# Side-chain recognition between a minibinder and an Actinomycetes ATPase

The target was an ATPase from Actinomycetes, possibly a single domain of the protein.

Target sequence: MSTTKRYVVTRRIHAAPQDVFRVLADPARHKDTEPGDWVRDAIDPQPITDTGQIFAINMFLEQAGGHYVMHNRVTEYDEDRTIAWEPGLLDDAGNHSPGGWFWRYDLQPDGDATAVTLTYDWTDTPQSFADQIGGMPPFPEQFIAESLATLDRAVR

Starting sequence of the 89-residue minibinder: SNPTEAIKELLKEVKKILTPEQAKVVVEAARRILERRPTKNDLARFLLEVMKQATEEQQKEVFEFLRREAANGGSAAAFVPVLYYFLFY

Folding the sequences together gives this model.
């Protein structure tokens, strides 16, 4: 039986929904939307404009042996309202294989600001993977809150 | 470590763990990857394919093997860092 496994954190960000969404839909800006330096420059970034697009991000994580490339496939795109992607791996034929987790941003206008809800969901990540790393995700909910705080600074 | 050796060692072990039907898929995936020099991403892709074929119990056996490899400095220890590819972003 599947149990939904997710963190869901909301932050009021002092920018209009269009301005927040523009940053999230621009892979070239993603290095500025996450704490630390684990998300780095995008590879040949193109604006996200529809579901099915794949964008590639240079990543750095010492636990992963240093540098690697993550291929994110856009799964939700509703301009100024919702954007989501599932990280995964791209083979030589261009097929994307997701790992079973996703990032989702939902934007709700709130006066002159935006209530931004970030969902990190690992429901479909194999339980045995989760068990190997001490549980999924390998970070506390506070990391998701810090991600939103970083986005807040990036959109201002 | 050597990604070619890592894939060969993991493949050797998973063929003992998986059914013939499951192993057929994994053997073909390994064959395609090993047609050229594999990268770190190829390690991650191969591990993902193994886990997709394996039942939960078989997955536990694979991870136990990887832990032994890490403890003993075996070639398949190269798969341990790529587990973290599946955790972020």
């Amino acid at each position: 039986m599947s149990t939904t496994k997710r963190y869901v954190v909301t932050r009021r960000i002092h920018a209009a929904p269009q301005d927040v969404f523009r940053v999230l839909a621009d892979p070239a800006r993603h290095k500025d939307t996450e704490p630390g330096d684990w998300v780095r420059d995008a590879i040949d970034p193109q604006p996200i404009t529809d579901t099915g697009q794949i964008f590639a991000i240079n990543m750095f994580l010492e636990q992963a042996g240093g540098h690697y490339v993550m291929h994110n496939r856009v799964t939700e795109y509703d301009e100024d309202r919702t954007i989501a992607w599932e990280p995964g791996l791209l083979d030589d034929a261009g097929n994307h294989s997701p790992g079973g987790w996703f990032w989702r941003y939902d934007l709700q206008p709130d006066g002159d600001a935006t209530a931004v809800t970030l969902t990190y969901d690992w429901t479909d990540t194999p339980q045995s993977f989760a068990d190997q790393i001490g549980g999924m995700p390998p970070f506390p909910e506070q990391f998701i809150a810090e991600s939103l705080a970083t986005l807040d600074r990036a959109v201002r | 470590s050597n990604p070619t050796e890592a894939i060969k060692e993991l493949l050797k072990e998973v063929k003992k763990i998986l059914t013939p039907e499951q192993a057929k898929v994994v053997v073909e995936a390994a064959r395609r990857i090993l047609e050229r020099r594999p990268t770190k991403n190829d390690l991650a892709r191969f591990l993902l394919e193994v886990m997709k074929q394996a039942t939960e119990e078989q997955q536990k056996e694979v991870f136990e093997f990887l832990r032994r490899e890490a403890a003993n400095g075996g070639s398949a220890a190269a798969f341990v860092p790529v587990l973290y590819y599946f955790l972020f972003y």

All structures and binding effects described here, however plausible, were computed rather than measured.

## The helices facing the target's Phe129 and Ala64

Per the model, the substitution F63R probably lowered affinity for the target. Phe63, in binder helix 4, had rested against the target's Ser128, Phe129 and Gln132, whereas the arginine mutant could not be placed with confidence. A flexible, charged side chain was presumably a poor replacement for a ring beside another aromatic residue. The starting design remained the template, the best design so far and the basis for the next mutant.

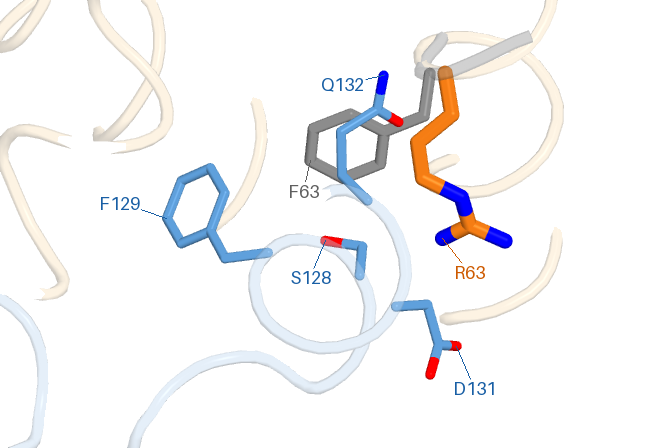
F63R beside the target's Ser128, Phe129, Asp131 and Gln132, with the old side chain in gray, the new one in orange and target residues in blue. Dashes in these pictures mark polar contacts in a single prediction; the text follows the consensus of the predictions, so the two can differ.

M51P, in binder helix 3, was likely a wash for predicted binding. Proline kept methionine's contact with the target's Phe129 and added Pro126. Elsewhere, the binder's Tyr89 gained a backbone hydrogen bond to the target's Trp103, while binder Lys40 lost its bond to target Gly65 and binder Phe88 drew away from target Phe139. Gains and losses may have cancelled, and methionine was retained.

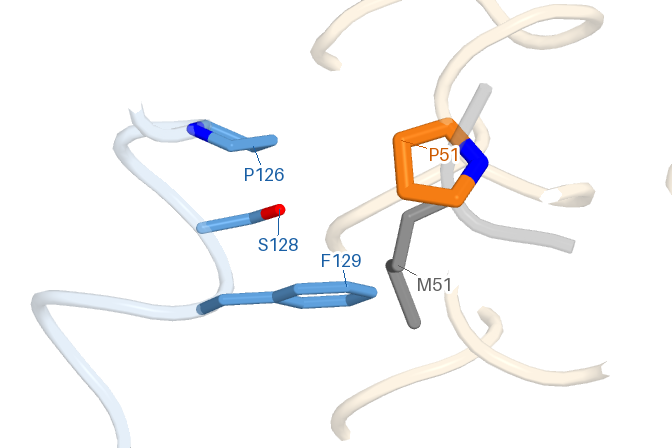
M51P with the target's Pro126, Ser128 and Phe129.

P81F gave a worse predicted binder and was set aside. Pro81, in binder helix 5, had lain against the target's Ala64, but no reliable binding arrangement emerged with phenylalanine. The larger ring may have crowded this close approach.

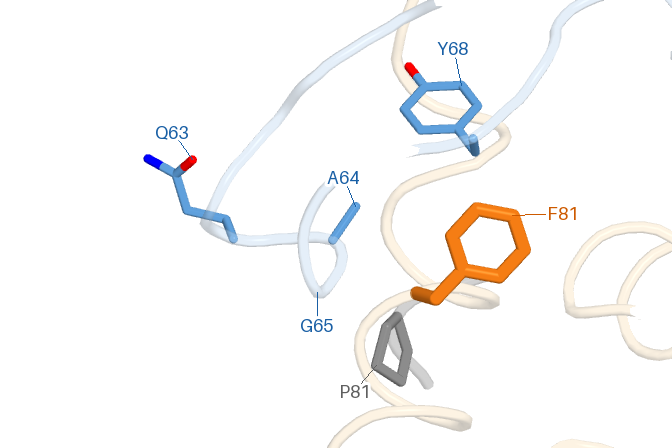
P81F near the target's Gln63, Ala64, Gly65 and Tyr68.

## Helix 5 and the edge near the target's Asp92

L87F left the binder's predicted hold on the target tighter than the template's. Leu87, in binder helix 5, had touched the target's Ile133, Met136 and Pro138. Phenylalanine gave up Met136 but added Thr125, Phe129, Ala130 and Pro137, while preserving the backbone hydrogen bond to the target's Tyr120. The binder's Tyr89 also gained a backbone bond to the target's Trp103. The broad ring appeared to fill this largely nonpolar site more completely, and the mutant became the template.

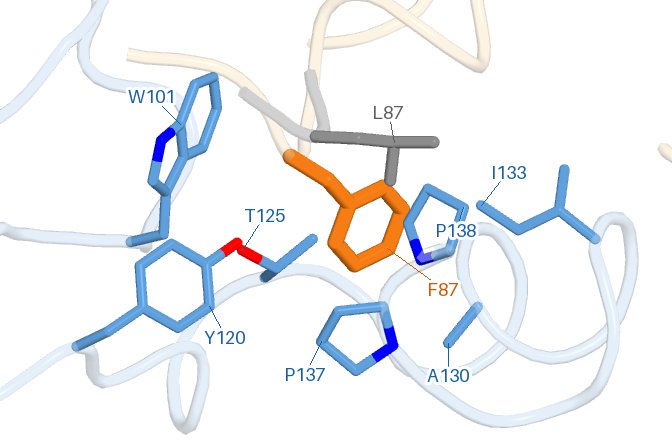
L87F among the target's Tyr120, Thr125, Ala130, Ile133, Pro137 and Pro138.

According to the model, R32W probably reduced affinity greatly. Arg32, in binder helix 2, had made no persistent contact with the target, and the tryptophan mutant's placement was uncertain. The contacts did not explain so large an effect, and arginine stayed.

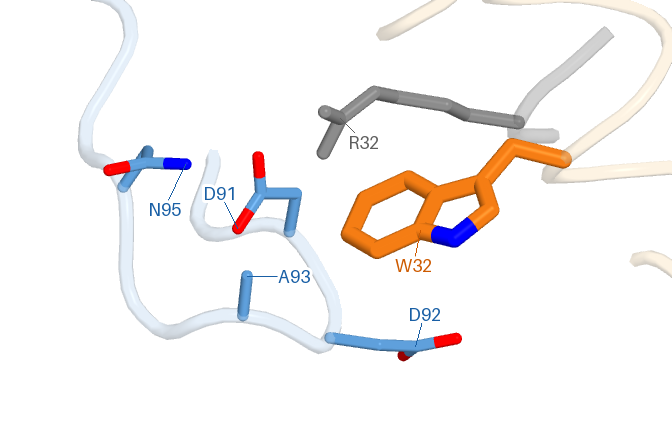
R32W with the target's Asp91, Asp92, Ala93 and Asn95.

Y85I was likely an improvement in predicted binding. Tyr85, in binder helix 5, had met the target's Ala64 and Tyr68, whereas isoleucine met only Tyr68. The binder's Asn41 settled against the target's Val69, although binder Tyr89 lost its contact with target Glu34 and its backbone bond to Trp103. A smaller side chain may have let the helix seat more comfortably, but the contacts alone did not account for the gain. Ile85 was carried forward.

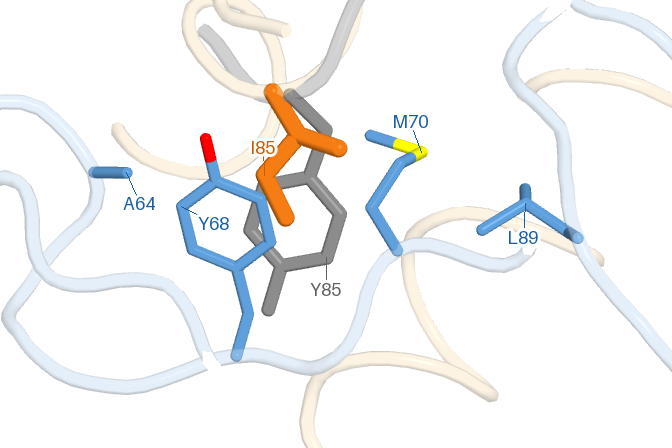
Y85I beside the target's Ala64, Tyr68, Met70 and Leu89.

R45F produced a weaker binder in the prediction. At this helix 3 position, both side chains lay against the target's Leu89 and Asp91, but only arginine could donate a hydrogen bond to the backbone of Leu90. The salt bridge to the target's Asp92 passed from binder Arg36 to Arg32, and binder Leu83 and Phe86 lost contact with target Phe129 and Leu89, respectively. This acidic edge seemed to suit a positively charged donor, and the template kept Arg45.

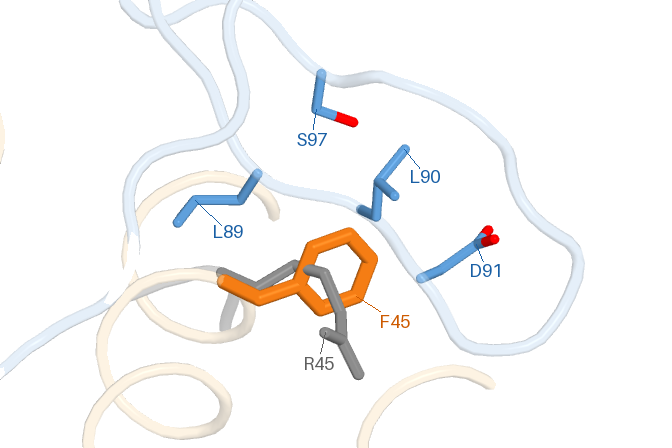
R45F with the target's Leu89, Leu90, Asp91 and Ser97.

## Position 88 and its neighbours

F88S left the modelled hold about as it was. Phe88, in the binder's C-terminal loop, had nestled among the target's Trp38, Leu61, Pro138 and Phe139, with a backbone hydrogen bond to Tyr68. Serine abandoned that cluster, touched the target's Tyr68 and Met70, hydrogen-bonded to Tyr68, and made backbone bonds to Trp101 and Trp103. New polar contacts apparently offset the lost hydrophobic burial, and the template was unchanged.

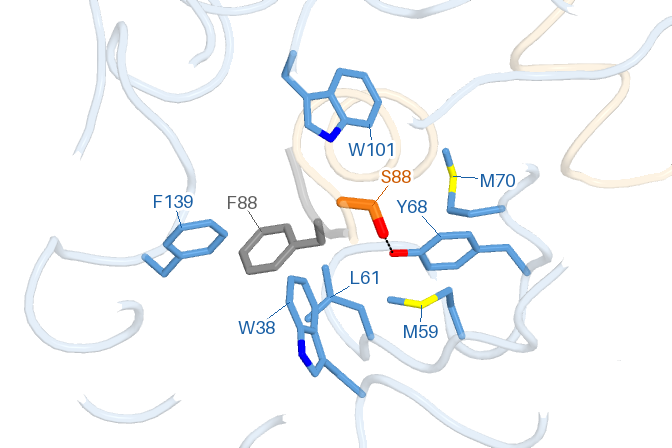
F88S among the target's Trp38, Leu61, Tyr68, Met70, Trp101 and Phe139.

Per the model, R67H, L83V and F88S together probably boosted affinity. In binder helix 4, His67 preserved arginine's hydrogen bond to the target's Gln132, and in helix 5, Val83 preserved leucine's contacts with the target's Phe129 and Gln132. Binder Ser88 again bonded to the target's Tyr68, Trp101 and Trp103, while binder Tyr89 regained target Glu34 and formed backbone bonds to Trp85 and Trp103. Better anchoring of the tail may have helped, but F88S alone had been neutral, and no single substitution could be credited. All three entered the template.

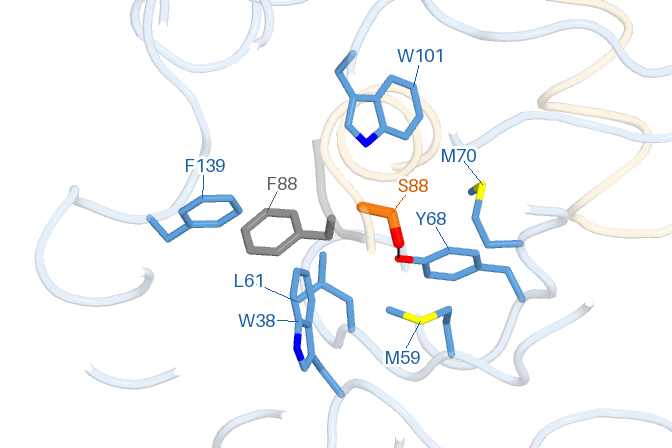
F88S, as part of the triple mutant, with the target's Trp38, Leu61, Tyr68, Trp101 and Phe139.

The combination of V83T, F87M and S88Y was likely a large setback for predicted affinity. Binder Thr83 kept the target's Gln132 but lost Phe129. Of the target residues around the former Phe87 ring, methionine reached only Ile133 and Pro138, though the backbone bond to Tyr120 survived. Binder Tyr88 exchanged serine's hydrogen bonds for contacts with the target's Trp38, Leu61 and Pro138. Packing and polar anchoring had both diminished, so this discarded mutant could not show which mattered more.

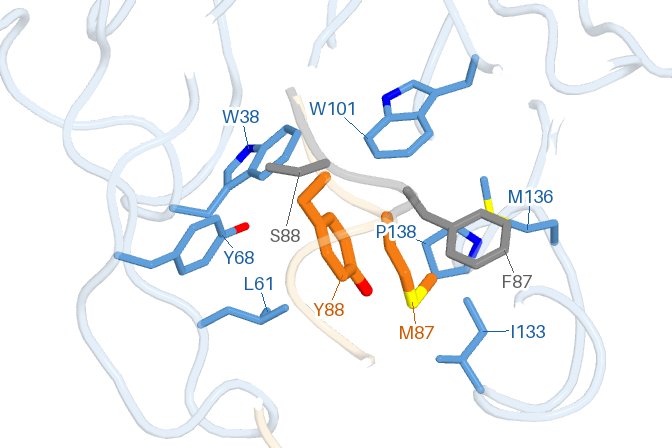
F87M and S88Y with the target's Trp38, Leu61, Tyr68, Trp101, Ile133 and Pro138.

F87H made a far worse predicted binder. Histidine still touched the target's Ala130, Ile133, Pro137 and Pro138 and added Trp122, but it lost Thr125, Phe129 and the backbone bond to Tyr120. The binder's Tyr89 also lost its backbone bond to the target's Trp85. Burying a polar ring is costly without good hydrogen-bond partners, which suggested that this site called for hydrophobicity as well as a flat shape. Phe87 stayed.

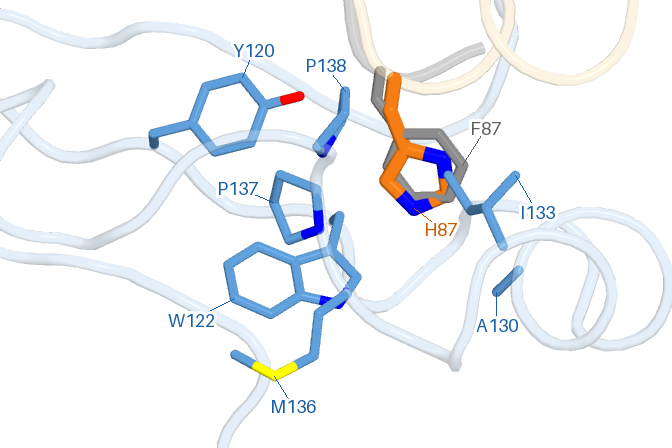
F87H among the target's Tyr120, Trp122, Ala130, Ile133, Pro137 and Pro138.

Y84H loosened the predicted hold relative to the template. Tyr84, in binder helix 5, had spanned the target's Gln63, Ala64, Ile133 and Pro138. Histidine gained a hydrogen bond to the backbone of Gln63 but no longer reached Pro138, and binder Tyr89 again lost its backbone bond to target Trp85. The new bond apparently did not repay the reach of the larger ring, and tyrosine was kept.

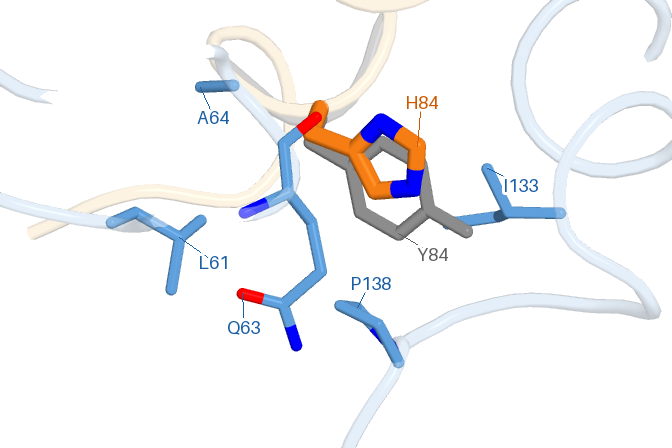
Y84H beside the target's Leu61, Gln63, Ala64, Ile133 and Pro138.

## The binder's tail and helix 3

In the model, M51V, Y84H and Y89L together probably lowered affinity. Binder Val51 added the target's Pro126 to its Phe129 contact, and binder His84 again fell short of target Pro138. The binder's terminal Tyr89 had hydrogen-bonded to the target's His30 and lain against His30, Glu34, Trp38, Val39, Ile57, Met59, Trp85 and Trp103. Leucine kept Glu34, Trp38 and Trp103 and reached Phe139 and Phe143, but lost the rest. Binder Phe87 also lost its bond to target Tyr120. Because Y84H had been unfavorable alone, the decline could not be assigned to Y89L, and none of the three was adopted.

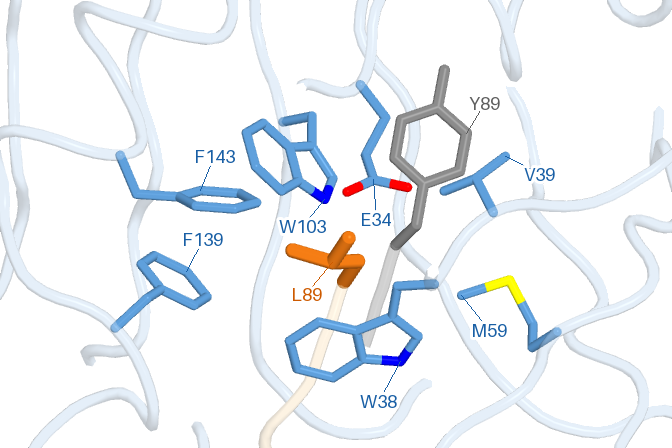
Y89L among the target's Glu34, Trp38, Val39, Trp103, Phe139 and Phe143.

Y89A was likely a setback for predicted binding. Alanine touched only the target's Trp38 and Trp103, losing the hydrogen bond to His30 and the backbone bonds to Trp85 and Trp103. A methyl group presumably left empty much of the pocket that tyrosine had both filled and bonded to. The template retained Tyr89.

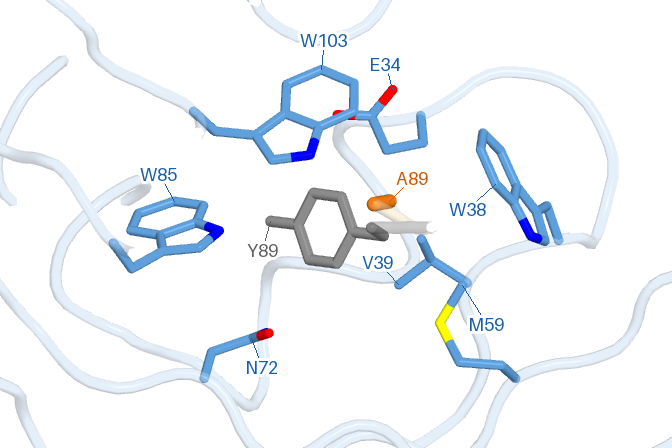
Y89A with the target's Glu34, Trp38, Val39, Met59, Trp85 and Trp103.

S88Y on its own gave a far weaker predicted binder and was dropped. Tyrosine entered the cluster of the target's Trp38, Leu61, Pro138 and Phe139, forfeiting serine's bonds to Tyr68, Trp101 and Trp103. Binder Tyr89 lost packing against target His30 and Ile57, and binder Val83 parted from target Gln132. Bulk alone was an unlikely cause, since phenylalanine had matched serine in an earlier template. The added hydroxyl may have fitted poorly, or the intervening substitutions may have made a ring harder to accommodate.

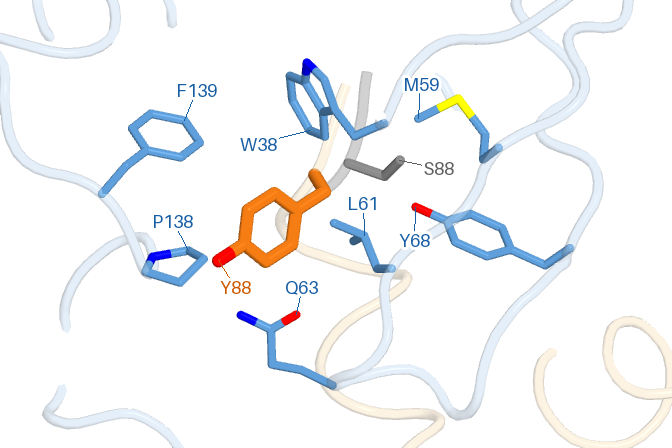
S88Y among the target's Trp38, Leu61, Tyr68, Pro138 and Phe139.

N41V left the computed hold looser than the template's. Asn41, in binder helix 3, had touched the target's Val69 and hydrogen-bonded to its backbone. Valine, whose side chain cannot make such a bond, met the target's Leu89 instead, and binder Tyr89 exchanged its backbone bonds to target Trp85 and Trp103 for one to Asn72. The target strand seemed to favor a polar partner, and asparagine was kept.

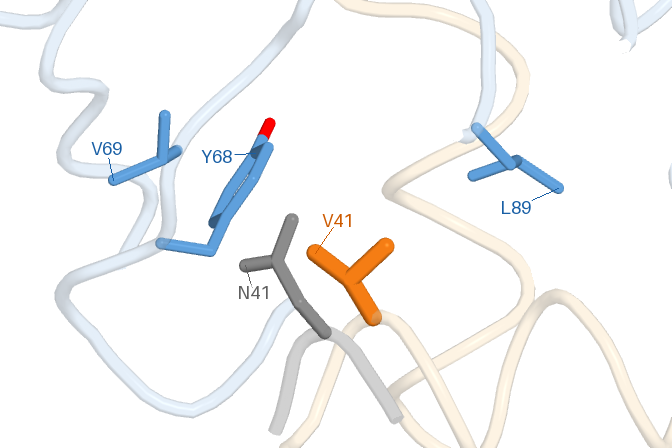
N41V beside the target's Tyr68, Val69 and Leu89.

## The interface as a whole

The best design carried R67H, L83V, Y85I, L87F and F88S. It was predicted to bind far better than the starting design, with a confidently modelled interface.

Final sequence: SNPTEAIKELLKEVKKILTPEQAKVVVEAARRILERRPTKNDLARFLLEVMKQATEEQQKEVFEFLHREAANGGSAAAFVPVVYIFFSY

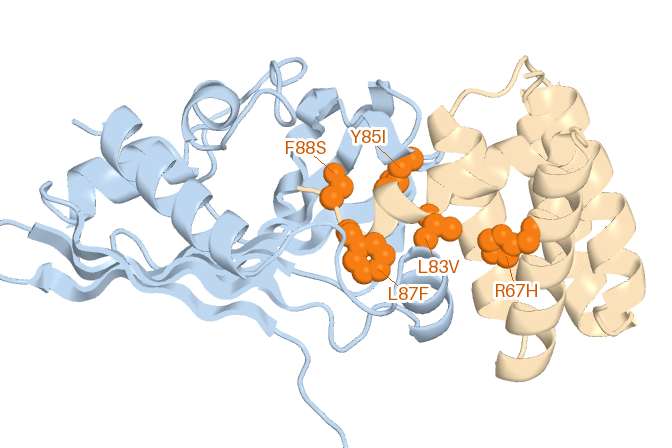
The whole final complex, with the target in pale blue, the binder in pale orange and side chains that differ from the start as orange spheres.

The predictions favored an interface carried by the binder's helix 5 and tail: a nonpolar aromatic Phe87 between the target's Phe129, Ile133 and Pro138, a Tyr84 long enough to span target Ala64 and Pro138, and a Tyr89 that filled the pocket by target Trp38 while bonding to His30. They preferred compact binder residues at 81 and 85, proline and isoleucine, and a hydrogen-bonding Ser88 in the company of His67 and Val83. Around this core, they favored binder Phe63 against the target's Phe129, and binder Asn41 and Arg45 as polar partners for the target's backbone.

The predicted liabilities in the binder were histidine at 84 or 87, arginine at 63, phenylalanine at 81, tyrosine at 88, truncation of the Tyr89 side chain, nonpolar replacements at 41 or 45 and, for reasons the contacts left unclear, tryptophan at 32.